Scientist: The target is a NUDIX hydrolase from Bacillales: MITKIGAAIINEGKLLVVSKKKHPDQYMLPGGKPENGENEIGTLKRELFEELQIEVTSHEKLGTYRTTSMFDDEELHLTVYLTEIEGQPTPSSEIDAFQWISIEDEEACADFGSGIRHFTLPLLRERMSS

The starting design is a 93-residue minibinder: SEEEEEEEDEELLSLLDDEDLETDEESRQIYNILRRKMRRLRARGVSEEEMRRRMRRLNRKLRAKYEEYAELKGIDADEDYDWDEEKEFFNPF

Predicted structure:
Amino acid sequence: MITKIGAAIINEGKLLVVSKKKHPDQYMLPGGKPENGENEIGTLKRELFEELQIEVTSHEKLGTYRTTSMFDDEELHLTVYLTEIEGQPTPSSEIDAFQWISIEDEEACADFGSGIRHFTLPLLRERMSS
Amino acid sequence: SEEEEEEEDEELLSLLDDEDLETDEESRQIYNILRRKMRRLRARGVSEEEMRRRMRRLNRKLRAKYEEYAELKGIDADEDYDWDEEKEFFNPF
Repeated sequence: MITKIGAAIINEGKLLVVSKKKHPDQYMLPGGKPENGENEIGTLKRELFEELQIEVTSHEKLGTYRTTSMFDDEELHLTVYLTEIEGQPTPSSEIDAFQWISIEDEEACADFGSGIRHFTLPLLRERMSS
Repeated sequence: SEEEEEEEDEELLSLLDDEDLETDEESRQIYNILRRKMRRLRARGVSEEEMRRRMRRLNRKLRAKYEEYAELKGIDADEDYDWDEEKEFFNPF
């Protein structure tokens, strides 16, 4: 089982998504895998600082996206935190670029990871309409 | 047919035969090969179960071929390509 922590960072109705240098055409939530006994919040804070040079000022757990690999029986669990930040996202380390995508208007496309397409965007849209 | 699928897979895998590819180019080709195969299978309307079977077959060949490339270049295959990220992009549809 692979466990990842992702950040849903929202500004003016748009979601922050990032691409990595090795796959610059593919976008995912910023975040990563827990290290060295970290809890989820520790992972969230470390990854956002390493990847984008930003600080977490608040966090709320939205839930866990669960899926099974297309390539083996291993599960992926992506836990997503609604995250407020201080600072301007500045790509660092493995990150190539970032985009702000519209939560309401962005069409699902294969260039976004399944955690964005199948979990994060639908969940945010549902919260915004209620 | 199995023979036609094998020929298709070998054609896709040939994109990794260039010994002069840089590490980032090789990684991009792996992703592109997987994306191309999935798109072709979706266009044929194969079931999800069949999709999983055929994608797993191709991925095993890709991993073996990338391990050969990594050995030639003196790099750690697992550090250079994050195979765990596949799970975020290729699953589910």

What does the site look like?

Colleague: The structures and binding effects here are all computed, not measured. The target offers a hydrophobic loop at Met70 and Phe71, covered mainly by binder helices 2 and 3. Binder helix 4 lies against the target's strands, where its Asp84, Glu85 and Glu88 pair with target Lys33, Lys20 and Lys4, respectively. Binder Phe89 rests among target Gln26, Met28, Phe112 and Gly113.

Scientist: The first step mutates the binder with Met51Trp/Phe90Glu/Asn91Tyr. What happens?

Colleague: It ranks far lower. Met51 in helix 3 and Phe90 in the tail originally cover target Met70 and Phe71, while Asn91 only grazes the surface. The variant has no reliable placement. Crowding by tryptophan or a charge beside Phe71 could be responsible, but the mutations can't be separated.

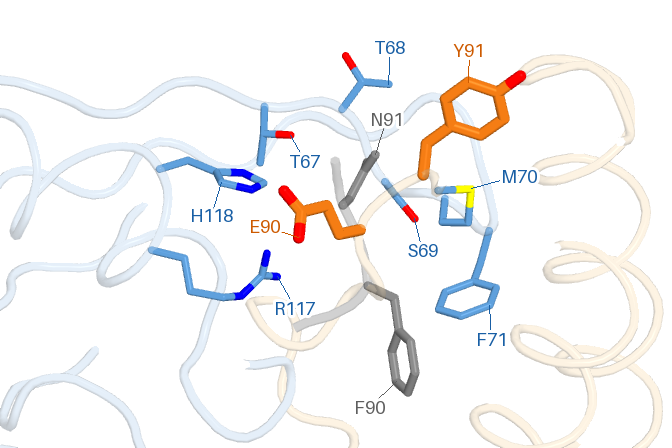
Asn91Tyr and Phe90Glu overlaid on the earlier pose near target Thr67, Met70 and Phe71, with old side chains gray, new ones orange and target residues blue. Dashes in these pictures mark polar contacts in a single prediction; the description keeps to bonds found in a majority of the models.

Scientist: Back on the starting design, what about Arg52Asp/Glu79Gln/Asn91Met?

Colleague: That is predicted to be strongly deleterious. Arg52 in helix 3 hydrogen-bonds to the target's Ser69 backbone and leans on Met70, whereas the two loop positions make little contact. No convincing complex emerges, perhaps because aspartate has neither arginine's reach nor its hydrogen-bond donors.

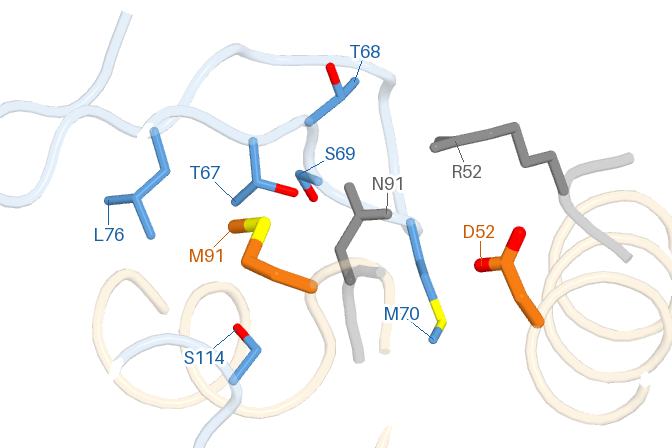
Asn91Met and Arg52Asp near target Thr67, Ser69 and Met70.

Scientist: And Arg35Asn/Arg56Leu/Asn59Ile?

Colleague: It ranks far below the start, with no dependable pose. Binder Arg35 and Arg56 form salt bridges with target Asp111 and Asp73, and binder Asn59 touches target Phe71. Neutral replacements can't keep those charge pairs, which plausibly contributes.

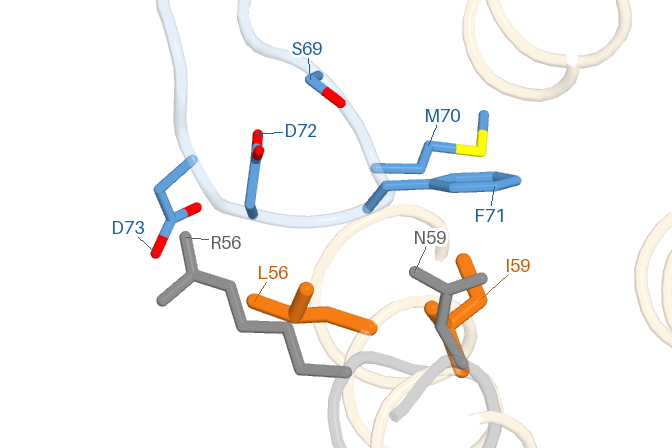
Arg56Leu and Asn59Ile beside target Phe71, Asp72 and Asp73.

Scientist: How does Asn59Ile/Tyr81Glu fare?

Colleague: It is expected to hurt badly, and the binder's position becomes uncertain. Branched isoleucine may fit poorly where helix 3 meets target Phe71. However, the binder's loop also loses a ring that brushes target Lys22 and His23, so either mutation could matter.

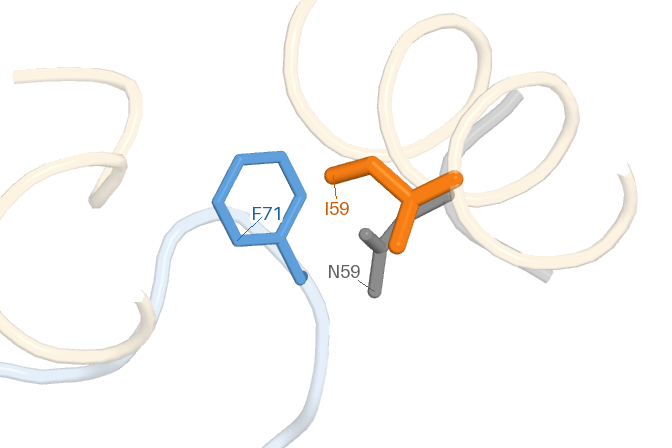
Asn59Ile overlaid on the earlier pose beside target Phe71.

Scientist: What does Leu34Val/Asp84Ile/Glu88Arg do?

Colleague: The modelled interaction gets much weaker, leaving no trustworthy pose. Binder Leu34 normally touches target Phe71, and the two acids pair with target Lys33 and Lys4. Removing both acids and putting a positive charge near Lys4 probably spoils the electrostatic match.

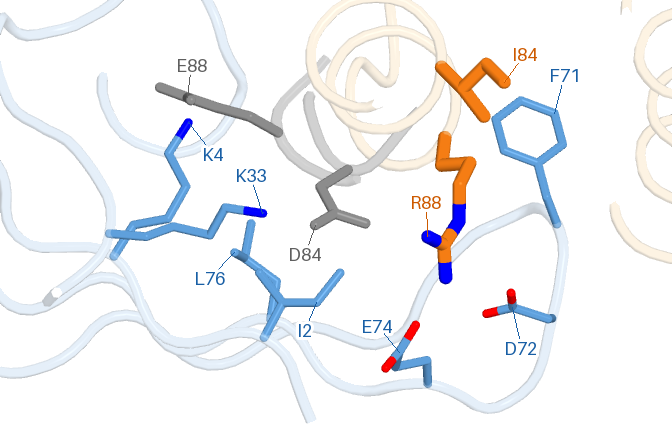
Glu88Arg and Asp84Ile overlaid on the earlier pose near target Ile2, Lys4 and Lys33.

Scientist: The next step is Ser27Asn/Asp80Ser. How does it rank?

Colleague: Higher, and it becomes the working design. Ser27 in helix 2 hardly reaches the target, but the longer asparagine hydrogen-bonds to the backbone of target Lys22. Binder loop residue 80 gives up its own backbone bond to that lysine, and binder Phe93 loses one to target His118. The new anchor may outweigh those losses, though neither mutation is tested alone.

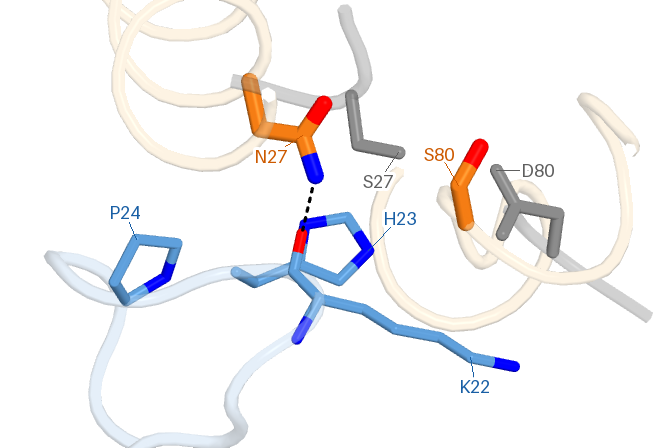
Ser27Asn and Asp80Ser beside target Lys22, His23 and Pro24.

Scientist: Building on that, what about Asp24Glu/Asp78Asn/Glu86Asp?

Colleague: It ranks far lower. Binder positions 24 and 78 have no lasting contact before or after. Glu86 in helix 4 lies against target Phe71, which the shorter aspartate scarcely reaches, and the bond between the backbones of binder Glu88 and target Ser114 disappears. Keeping the charge may not be enough to seat this helix.

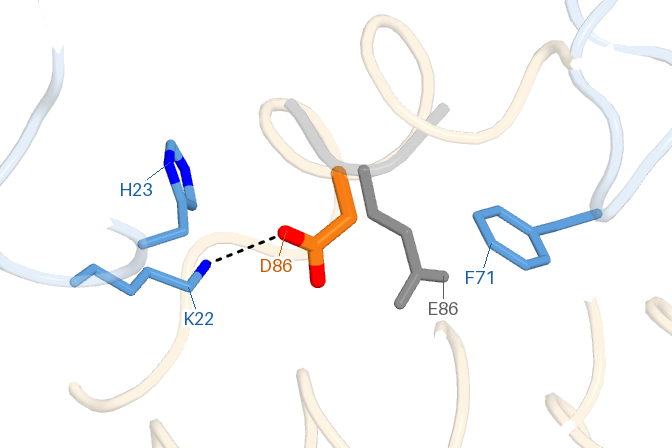
Glu86Asp with target Lys22, His23 and Phe71.

Scientist: And Arg52Tyr/Glu88Asp/Phe89Asn?

Colleague: That is expected to hurt severely, and no pose is credible. In the working design, binder Arg52 bonds to target Ser69, binder Glu88 engages target Lys4 and Ser114, and binder Phe89 fills the patch around target Met28. A shorter acid and a small polar amide probably hold helix 4 poorly.

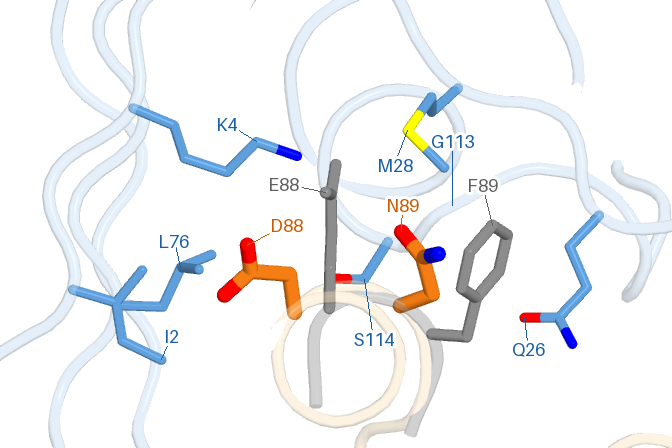
Phe89Asn and Glu88Asp overlaid on the earlier pose near target Lys4, Met28 and Ser114.

Scientist: What comes of Arg35Trp/Tyr81Asp/Phe89Leu?

Colleague: The modelled interaction gets weaker. Tryptophan touches target Gln26 and Asp111 but can't replace arginine's salt bridge, and binder residue 81 leaves target His23. Leucine at 89 keeps target Gln26 and Met28 and adds His23, but loses Tyr27, Phe112 and Gly113. New backbone bonds from the binder's tail apparently don't compensate.

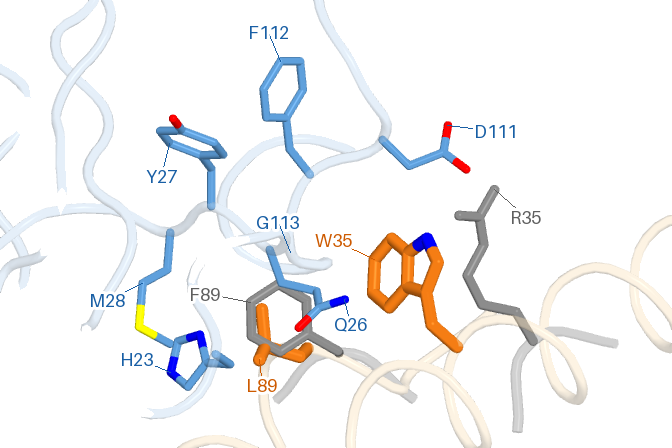
Phe89Leu and Arg35Trp among target Gln26, Met28, Asp111 and Phe112.

Scientist: How about Leu72Ala/Phe89Met?

Colleague: This step is predicted to be deleterious. Position 72 in helix 3 stays off the interface. Methionine at 89 touches only target His23 and Gln26, giving up phenylalanine's contacts with Met28, Phe112 and Gly113. That suggests poorer seating, although an indirect effect of the alanine is possible.

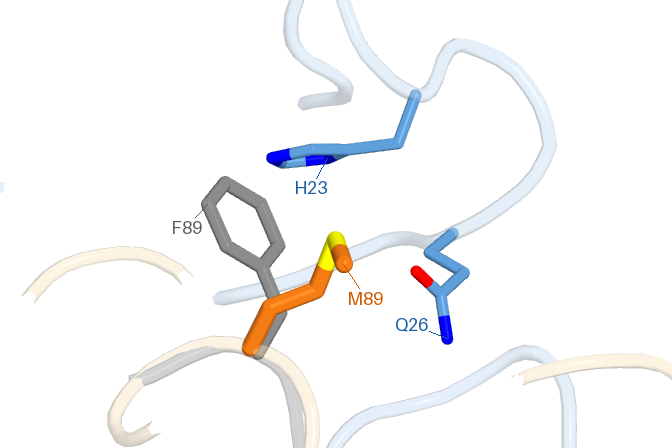
Phe89Met near target His23 and Gln26, with the old binder overlaid on the new pose.

Scientist: What about Asp82Tyr/Glu86Leu?

Colleague: It ranks much lower. Binder loop residue 82 loses its faint touch on target His23, and leucine at 86 only skims target Phe71. The backbones of binder Glu88 and target Ser114 also lose their bond, hinting that helix 4 shifts.

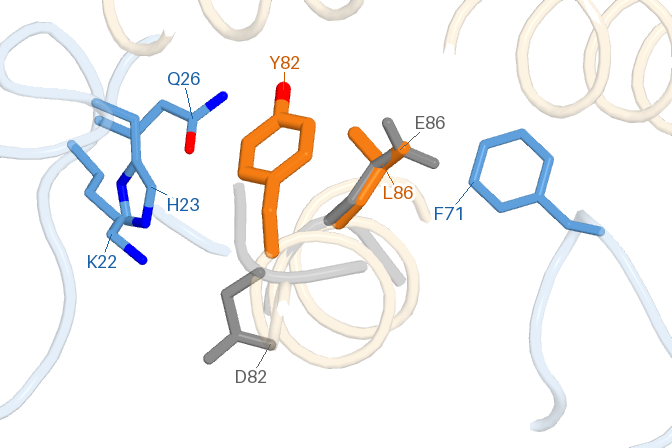
Glu86Leu and Asp82Tyr near target Lys22, His23 and Phe71.

Scientist: And Met38Leu/Glu85Asp/Phe89Met?

Colleague: It is predicted to be beneficial, and all three mutations join the working design. Asp85 keeps the salt bridges to target Lys4 and Lys20 and adds a hydrogen bond to His23. Met89 now reaches target Gln26, Met28, Asp111, Phe112 and Gly113, while position 38 in helix 2 loses a marginal contact with target Met70. Since Phe89Met ranks lower alongside Leu72Ala, its fit seems to depend on context. Perhaps the shorter acid lets helix 4 settle differently.

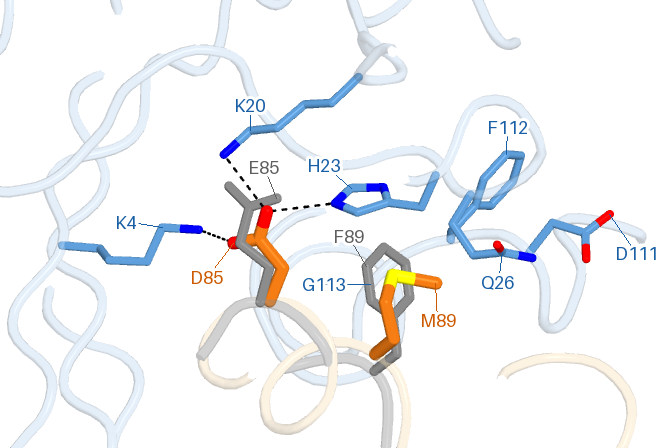
Phe89Met and Glu85Asp among target Lys4, Lys20, His23 and Phe112.

Scientist: From there, what does Asn59Tyr/Glu68Lys do?

Colleague: It ranks lower. Both sit in helix 3, where tyrosine touches target Phe71 as asparagine does, and position 68 stays out of contact. Binder Glu86 loses Phe71, so tyrosine may compete for space around that ring, but other contacts are gained and the cause is unclear.

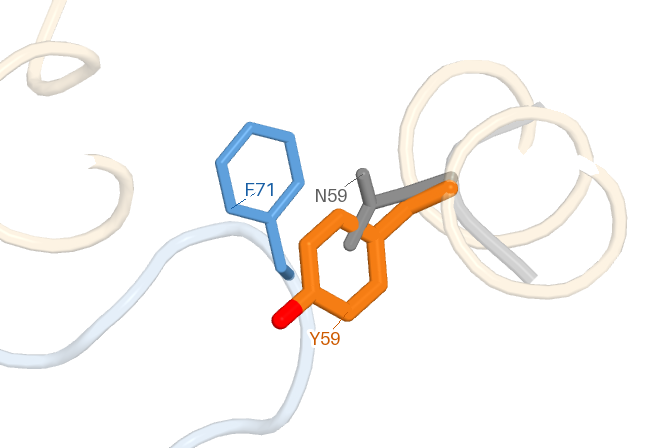
Asn59Tyr beside target Phe71.

Scientist: What if the step is Asp20Gly/Asn59Tyr?

Colleague: The modelled interaction becomes far weaker, with no well-defined pose. Binder Asp20 is a loop residue without steady target contact, so glycine might loosen the fold, adding to any cost of tyrosine beside target Phe71.

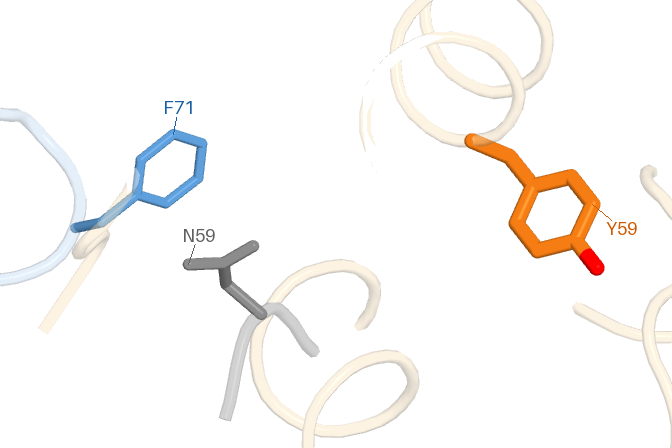
Asn59Tyr overlaid on the earlier pose next to target Phe71.

Scientist: How does Leu34Phe/Lys87Tyr compare?

Colleague: It is expected to hurt greatly. Position 34 in helix 2 still touches target Phe71. Lys87 in helix 4 forms salt bridges with target Asp72 and Glu74; tyrosine keeps the packing and hydrogen-bonds to Asp72, but has no charge to offer these acids. That may be the cost, along with the lost bond from binder Asn27 to target Lys22.

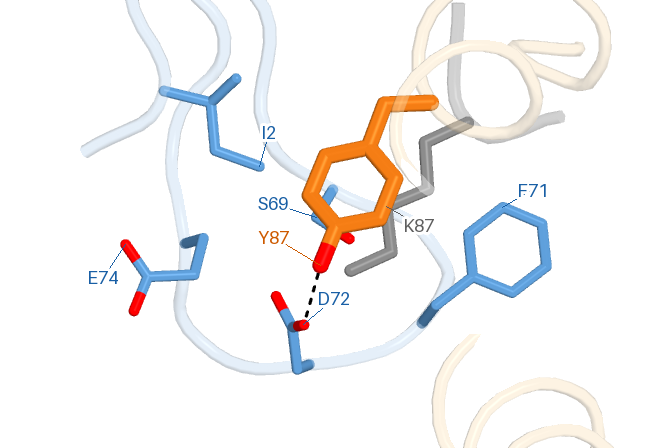
Lys87Tyr among target Ile2, Phe71, Asp72 and Glu74.

Scientist: And Leu72Lys/Glu86Leu?

Colleague: That ranks lower. Binder position 72 remains away from the target, and this time leucine at 86 preserves the contact with target Phe71. The contacts don't readily explain the drop.

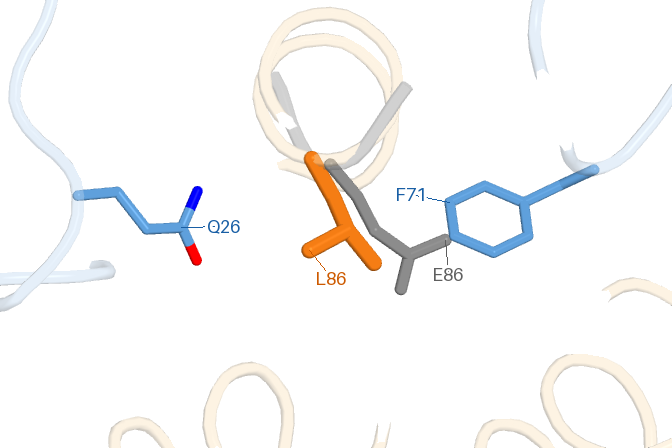
Glu86Leu near target Gln26 and Phe71.

Scientist: What about Gln29Lys/Arg35Lys/Tyr81Met?

Colleague: It is predicted to be highly deleterious, and the binder can't be placed reliably. Of these residues, only Arg35 in helix 2 has a steady contact, its salt bridge to target Asp111. Lysine keeps the charge but may miss arginine's hydrogen-bonding geometry, though the other mutations could act indirectly.

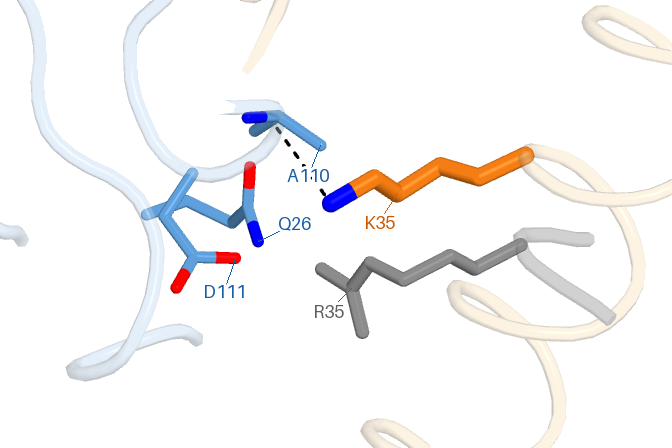
Arg35Lys near target Gln26, Ala110 and Asp111.

Scientist: Which design ranks highest overall?

Colleague: The one carrying Ser27Asn/Met38Leu/Asp80Ser/Glu85Asp/Phe89Met. It ranks far higher than the start and has a confidently predicted interface: SEEEEEEEDEELLSLLDDEDLETDEENRQIYNILRRKLRRLRARGVSEEEMRRRMRRLNRKLRAKYEEYAELKGIDADESYDWDDEKEMFNPF

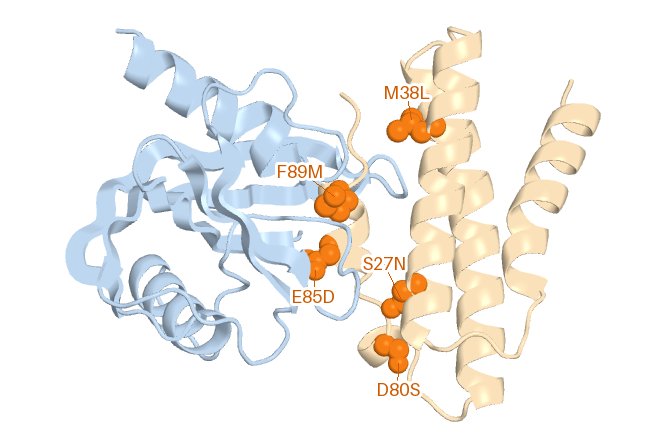
The final complex, with the target pale blue, the binder pale orange and side chains that differ from the start as orange spheres.

Scientist: So what does this target want from a binder?

Colleague: The predictions favor a charge-matched helix 4, with binder Asp84, Asp85 and Glu88 facing the target's Lys33, Lys20 and Lys4, and binder Lys87 facing its Asp72 and Glu74. Position 89 suits a hydrophobic side chain that spans target Met28 to Phe112, either phenylalanine or, in the appropriate context, methionine.

They also favor surrounding target Met70 and Phe71 with the binder's hydrophobic Leu34, Met51, Met55 and Phe90, while keeping Asn59 and Glu86, since every variant replacing either ranks lower. At the edges, binder Arg35 and Arg56 pair with target aspartates, and binder Asn27 reaches the target's Lys22 backbone.

Because the mutations come in groups, these preferences are inferences. Still, the predictions argue against removing or reversing the paired charges, putting polar side chains at binder positions 89 or 90, and adding bulky rings around target Met70 and Phe71.